# Nanobody mutations against FliS

The target is the flagellar biosynthetic protein FliS from Polynucleobacter.

Target sequence: MNKAALKYADGNNLTSVMAADARELIVLIHERIFDHLTTAKKALENDQMPADSFVKASDLIIKGLLGCLDYKKGKEIAENLSVIYLWSIQELISARAERSADKVQDVINTLTPLYEAWVEISDRV

Starting nanobody, numbered sequentially along the chain: QVQLQESGGGLVQAGGSLRLSCAASGSDVSDAVMGWYRQAPGKQREFVAISHGVINIYAGSVKGRFTISRDNAKNTVYLQMNSLEPEDTAVYYCNVILGMEMYWGQGTQVTVSA

Predicted complex (target, then binder):
Amino acid sequence: MNKAALKYADGNNLTSVMAADARELIVLIHERIFDHLTTAKKALENDQMPADSFVKASDLIIKGLLGCLDYKKGKEIAENLSVIYLWSIQELISARAERSADKVQDVINTLTPLYEAWVEISDRV
Amino acid sequence: QVQLQESGGGLVQAGGSLRLSCAASGSDVSDAVMGWYRQAPGKQREFVAISHGVINIYAGSVKGRFTISRDNAKNTVYLQMNSLEPEDTAVYYCNVILGMEMYWGQGTQVTVSA
Repeated sequence: MNKAALKYADGNNLTSVMAADARELIVLIHERIFDHLTTAKKALENDQMPADSFVKASDLIIKGLLGCLDYKKGKEIAENLSVIYLWSIQELISARAERSADKVQDVINTLTPLYEAWVEISDRV
Repeated sequence: QVQLQESGGGLVQAGGSLRLSCAASGSDVSDAVMGWYRQAPGKQREFVAISHGVINIYAGSVKGRFTISRDNAKNTVYLQMNSLEPEDTAVYYCNVILGMEMYWGQGTQVTVSA
């Protein structure tokens, strides 16, 4: 288990940044993001530009993840997560402009431990 | 194309205040992620603050001292910087993310003297 994900997976801290019914949605949003990122990476590895995958991944991060965090309750943790999600958006913009599959993979690698932490929280009693 | 113009930088003594402005032209940026980054000499560019909708996010080093705000009617984002420290000395850059397009201003120098 990722030690960084354990730090954010403290039930009181992460439950304070997201309503309980929204936790299943945040997990689903990450899965849709990964579907789009995997599609974009595969297309770039075959010297093709994915038509919608970058836009769809970026929209899911901005509207789905950044828009769903509870900054009143989760204050510092919500802010730290937002910095990571903002970095992800910027890296995807660069990956598209540079046609870089490696930068798409860097975003996948960055988001994976956050996704795993959200899954663990959504499964807790 | 969006063009960004920063203003409000300058020289200020420690403990002082400055207000930065970033005016966008060329498109409506009401739905954009707008923010501020800074780069000190010999360092990498670092996050300062962003605004998106009703959400404002700050780097830990500036929280409580800096306030981001926006005026969508003027297509402008602001950074109110209070209790400035010499460590805040940097070129401050406006950033706008609109869809899959990212725009940077040319930067405004902020210098905080002891």

Nothing here is measured: all structures and outcomes are computed predictions.

## Candidate 1

What does the CDR2 mutation I57L do to the starting design?

Result: It is predicted to diminish binding, and the start remains the running best. Both side chains lie against target Y71, E79 and S82, so contacts alone do not explain the loss. Leucine's different branching may fit less well.

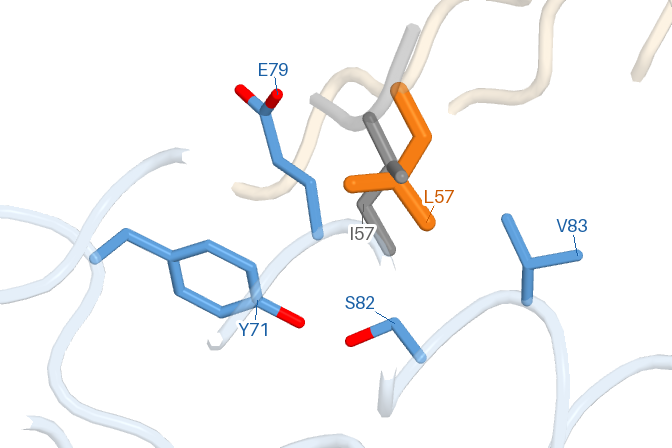
I57L beside target Y71, E79, S82 and V83, with the old side chain gray, the new one orange and the target's residues blue. These views use one predicted model apiece and draw its polar contacts as dashes; the discussion ignores those that don't recur across predictions.

## Candidate 2

How do N95R and E101V, both in CDR3, fare?

Result: The pair is far inferior by the score. N95 grazes target Q90 and E101 grazes target R96, but the mutant cannot be placed reliably. Adding positive charge and removing negative charge near a target arginine may be unfavorable.

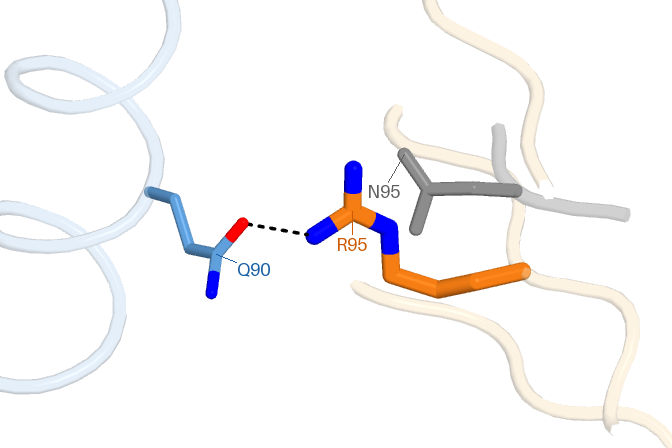
N95R with target Q90.

## Candidate 3

What follows from I97V and G99S in CDR3?

Result: Predicted affinity is much lower. I97 rests on target I89 and I93, while G99 skims target S58. The mutant's placement is uncertain, so lost hydrophobic bulk and reduced loop flexibility are only possible explanations.

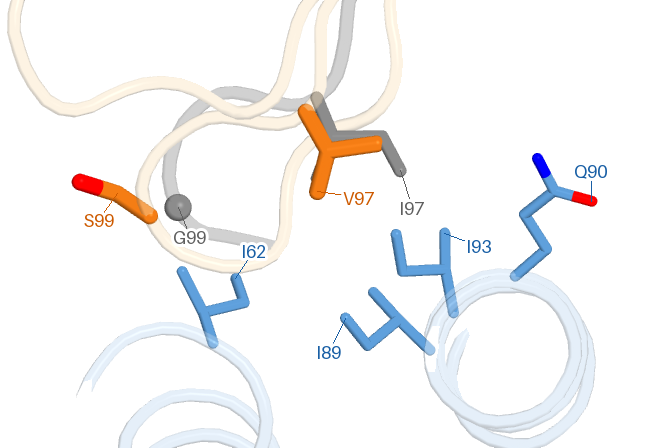
I97V and G99S with target I62, I89, Q90 and I93.

## Candidate 4

What is the effect of Y58K in CDR2 with M100V in CDR3?

Result: This is expected to be a much weaker binder. M100 reaches target F54, V55, I93 and R96; valine keeps only V55 and R96, probably because it is too short. The lysine also loses Y58's marginal contact with target E79.

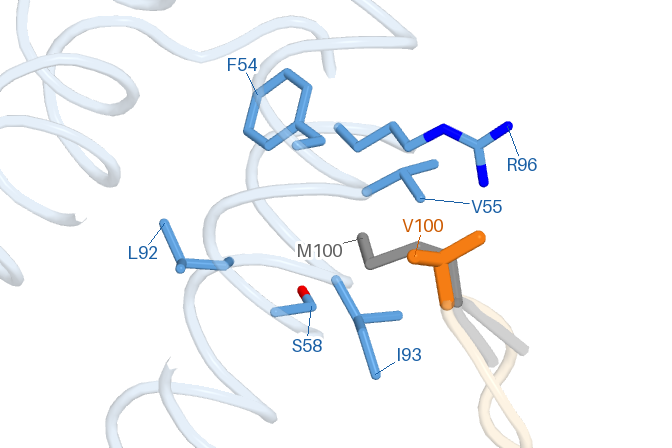
M100V with target F54, V55, S58, L92, I93 and R96.

## Candidate 5

How does H52W in CDR2 combine with M100I in CDR3?

Result: The combination is expected to hurt greatly. H52 meets target I62 and M100 covers a largely hydrophobic patch, but the mutant yields no trustworthy complex. Branched isoleucine may lack methionine's reach, though tryptophan's bulk could also matter.

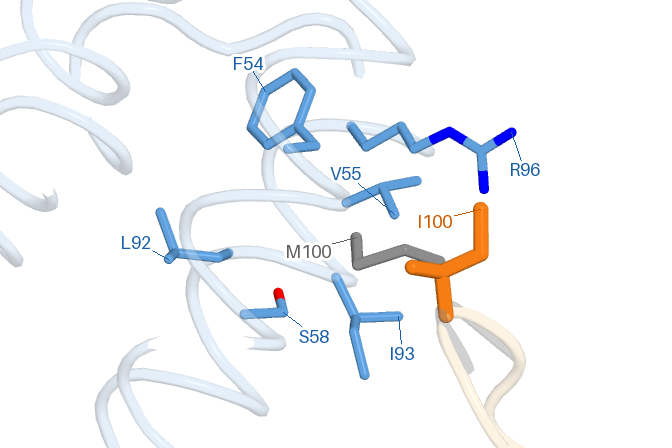
M100I with target F54, V55, S58, L92, I93 and R96.

## Candidate 6

What happens with Y58F in CDR2 and G99V in CDR3?

Result: Predicted affinity is lower. Phenylalanine brushes target E79 just as tyrosine does, while valine loses glycine's light contact with target S58. The loop may need glycine's flexibility, but neither mutation is tested alone.

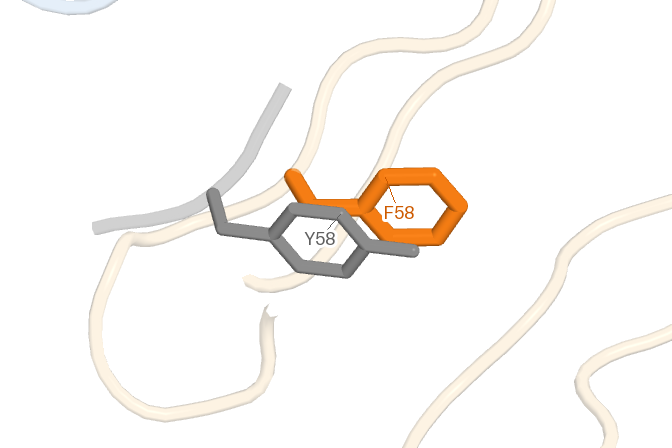
Y58F, with no target residue close enough to draw.

## Candidate 7

What do H52Y in CDR2 and M102Q in CDR3 bring?

Result: They are predicted to boost binding, and both enter the running best. Histidine contacts only target I62, whereas tyrosine's larger ring also covers L66 and G67. Like methionine, glutamine lies against target I93, but its amide turns simple packing on target Q90 into a hydrogen bond.

Elsewhere, binder I55 gains target G67, binder I97 trades target I93 for Q90, and the binder's G99 backbone hydrogen-bonds to target S58. Either mutation, or both, could account for the gain.

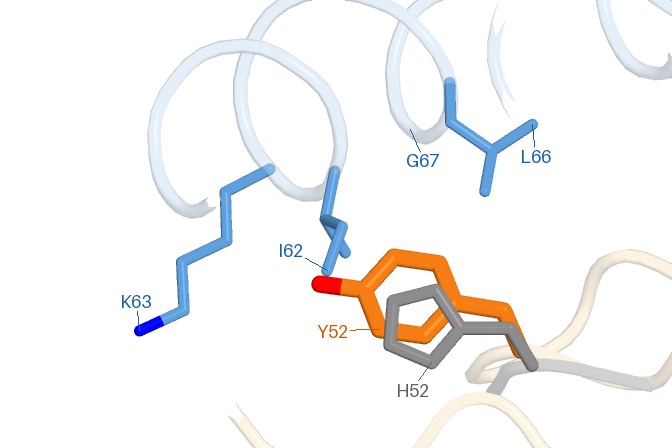
H52Y with target I62, K63, L66 and G67.

## Candidate 8

How does the running best respond to I50S and Y52D in CDR2?

Result: Binding is predicted to diminish sharply. Serine hardly reaches target L86, where I50 packs, and aspartate holds none of Y52's contacts with target I62, L66 and G67. Small polar groups probably cover this hydrophobic surface poorly.

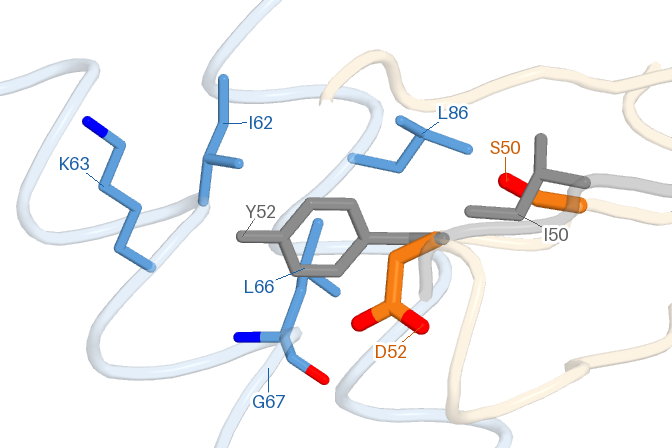
Y52D and I50S with target I62, K63, L66, G67 and L86.

## Candidate 9

What comes of Y52W and I55V in CDR2?

Result: The candidate is inferior by the score. Tryptophan keeps tyrosine's partners and adds target K63, while valine retains target Y71 but loses G67. Binder V33 gains contact with target L86 and binder F47 loses it, hinting that the larger ring or shorter side chain shifts the fit.

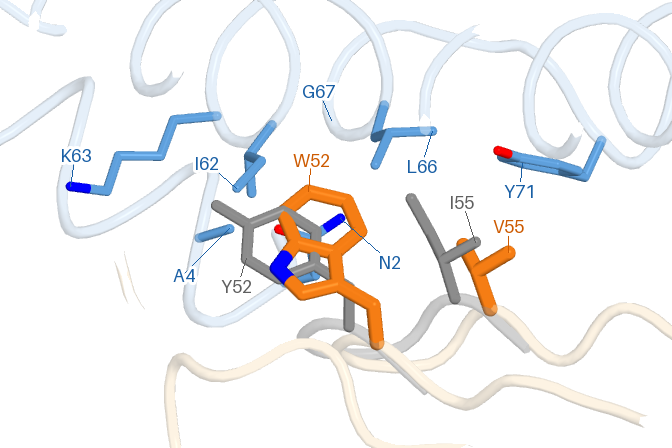
Y52W and I55V with target I62, K63, L66, G67 and Y71.

## Candidate 10

What does I57T in CDR2 do on its own?

Result: It is expected to help, and joins the running best. Isoleucine only packs against target Y71, E79 and S82; threonine stays against E79 and hydrogen-bonds to Y71 and S82. A small hydroxyl-bearing side chain apparently suits these polar neighbors better than isoleucine or leucine.

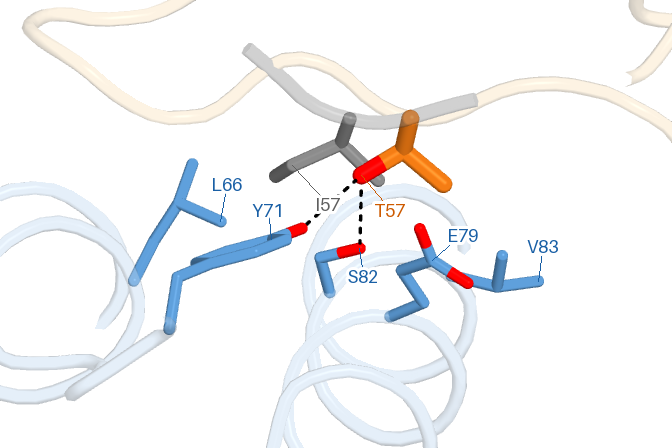
I57T with target L66, Y71, E79, S82 and V83.

## Candidate 11

How do T57R in CDR2 and I97W in CDR3 perform?

Result: They are expected to make a far weaker binder. T57 hydrogen-bonds to target Y71 and S82, and I97 sits against target I89 and Q90. The mutant has no dependable docking arrangement; either bulky replacement might crowd its site.

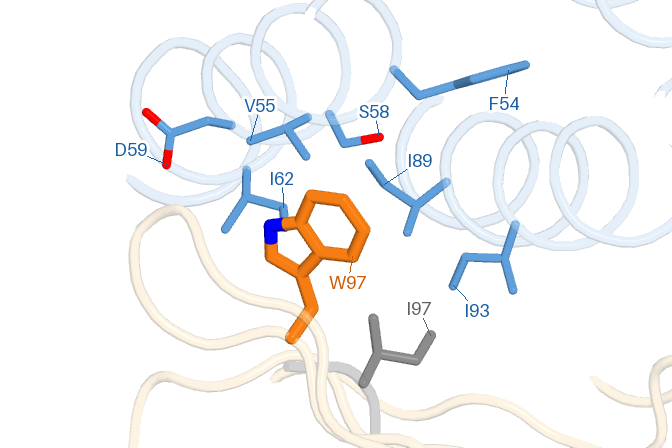
I97W with target F54, V55, S58, D59, I62, I89 and I93.

## Candidate 12

What changes with Y52M in CDR2 and N95D in CDR3?

Result: Predicted affinity is lower. Methionine keeps target L66 but exchanges I62 and G67 for S82 and L86, and aspartate loses N95's faint contact with target Q90.

Binder V54, I55 and T57 gain target Y71, E79 and V83, respectively. Meanwhile, binder F47 leaves target L86, and binder I97 leaves target I89 and Q90. The nanobody seems to settle differently, at CDR3's expense.

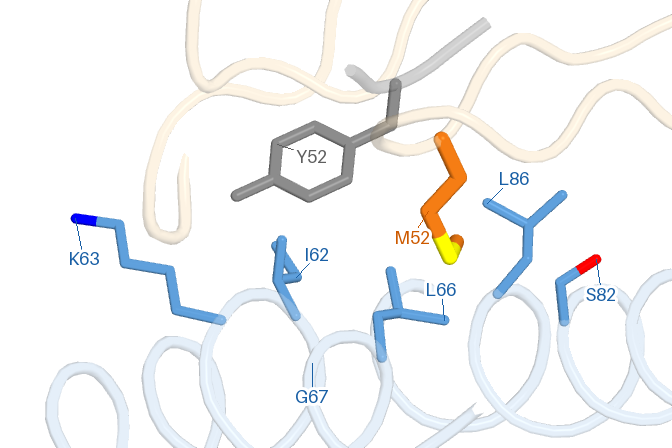
Y52M with target I62, K63, L66, G67, S82 and L86.

## Candidate 13

What is the outcome of N56L in CDR2?

Result: Predicted affinity is about unchanged, and the mutation is not kept. Asparagine only grazes target Y71 and leucine makes no consistent contact, suggesting that this position contributes little.

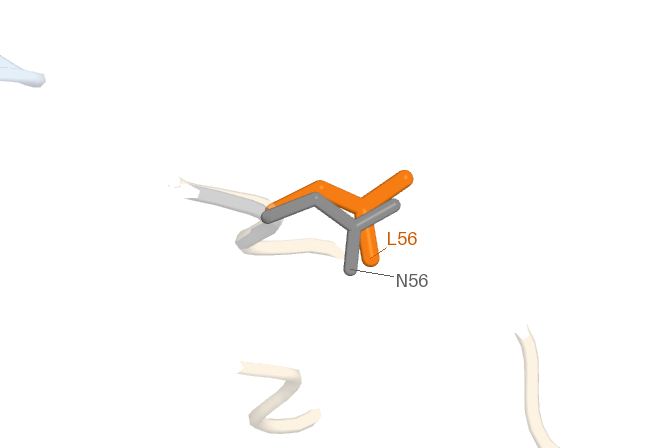
N56L, with no target residue near enough to show.

## Candidate 14

Where do I50Y in CDR2 and I97L in CDR3 lead?

Result: Together they are expected to hurt. Tyrosine preserves I50's contact with target L86 and adds packing and a hydrogen bond to target S82. Leucine keeps target Q90 but loses I89. That loss may outweigh the new bond, or the ring may itself fit poorly.

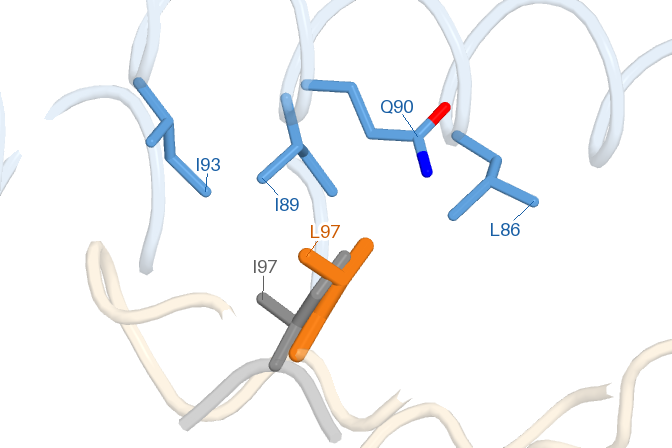
I97L with target L86, I89, Q90 and I93.

## Candidate 15

What happens when V29T in CDR1 accompanies N56L in CDR2?

Result: The candidate is roughly level by the score, and the running best stands. Neither side chain at binder position 29 engages the target steadily, and leucine here brushes target Y71 as asparagine does. Both positions appear peripheral.

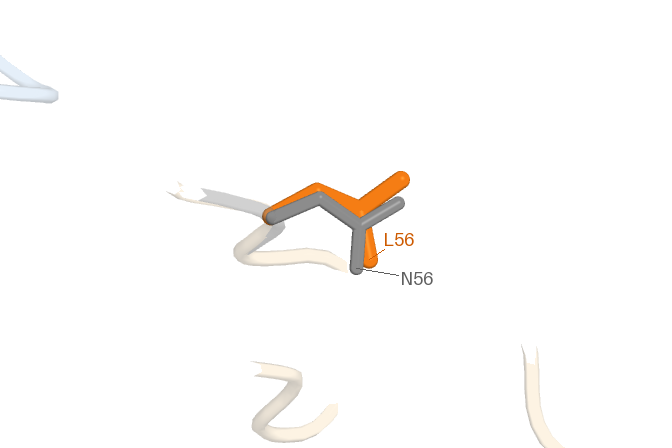
N56L, with no target residue within drawing range.

## Candidate 16

How do Y52H and N56K in CDR2 compare with the running best?

Result: They are predicted to diminish binding. Histidine retains target I62 but gives up L66 and G67, while lysine, like asparagine, just skims target Y71. Since binder position 56 tolerates leucine, the smaller ring is the likelier cause, though lysine's charge is not tested separately.

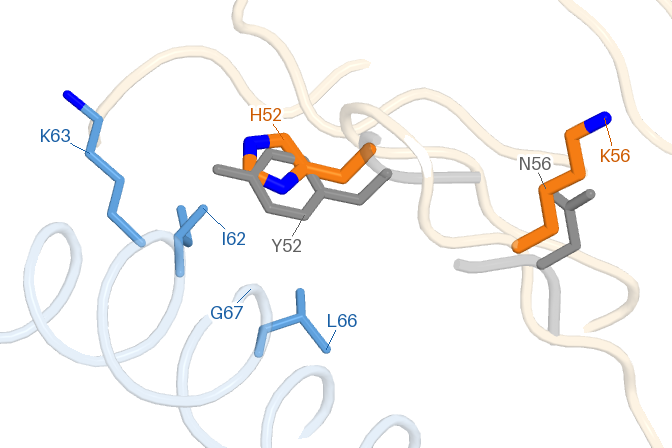
Y52H and N56K with target I62, K63, L66 and G67.

## Candidate 17

What difference does I55L in CDR2 make?

Result: It is expected to neither help nor hurt, and is not carried forward. Isoleucine's packing on target Y71 gives way to glancing contacts with target L66 and L69, so that packing seems dispensable.

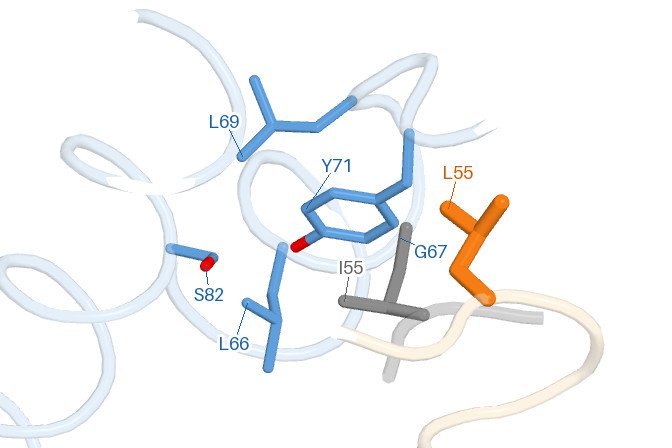
I55L with target L66, G67, L69, Y71 and S82.

## What the predictions favor

The overall best is candidate 10, carrying H52Y, I57T and M102Q. Its predicted affinity is higher than the start's, and its modelled interface is moderately confident.

Final sequence: QVQLQESGGGLVQAGGSLRLSCAASGSDVSDAVMGWYRQAPGKQREFVAISYGVINTYAGSVKGRFTISRDNAKNTVYLQMNSLEPEDTAVYYCNVILGMEQYWGQGTQVTVSA

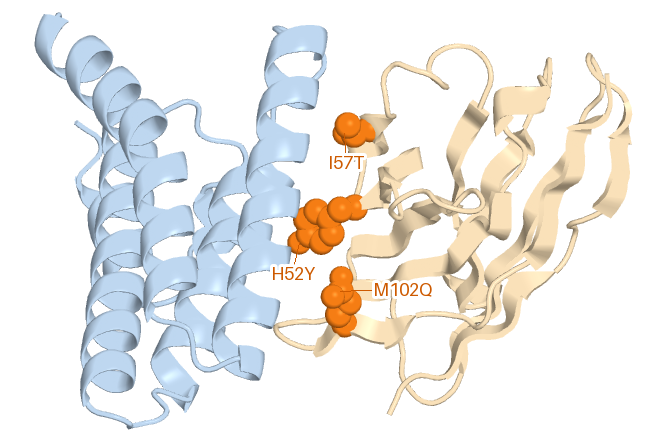
The final complex, with the target pale blue, the binder pale orange and side chains that differ from the start as orange spheres.

In CDR2, the predictions favor tyrosine at 52 across target I62, L66 and G67, and isoleucine at 50 on target L86. Threonine at 57, hydrogen-bonded to target Y71 and S82, is the only gain isolated to one mutation.

In CDR3, they favor isoleucine at 97 against target I89 and Q90, glycine at 99 beside target S58, and long, flexible methionine at 100 across target F54, V55, S58, L92, I93 and R96. Binder E101 forms a salt bridge with target R96, and binder Q102 hydrogen-bonds to target Q90.

The framework, never mutated here, adds Y37 hydrogen-bonded to target Q90, F47 on target L86, and K63 in a salt bridge with target E79. Binder positions 29, 55 and 56 tolerate some substitutions without predicted benefit.

The predictions disfavor leucine at binder position 57. Judging less certainly from paired mutations, they also argue against small polar residues at 50 and 52, large ones at 57 and 97, charges at 95, replacing G99, and valine or isoleucine in place of M100.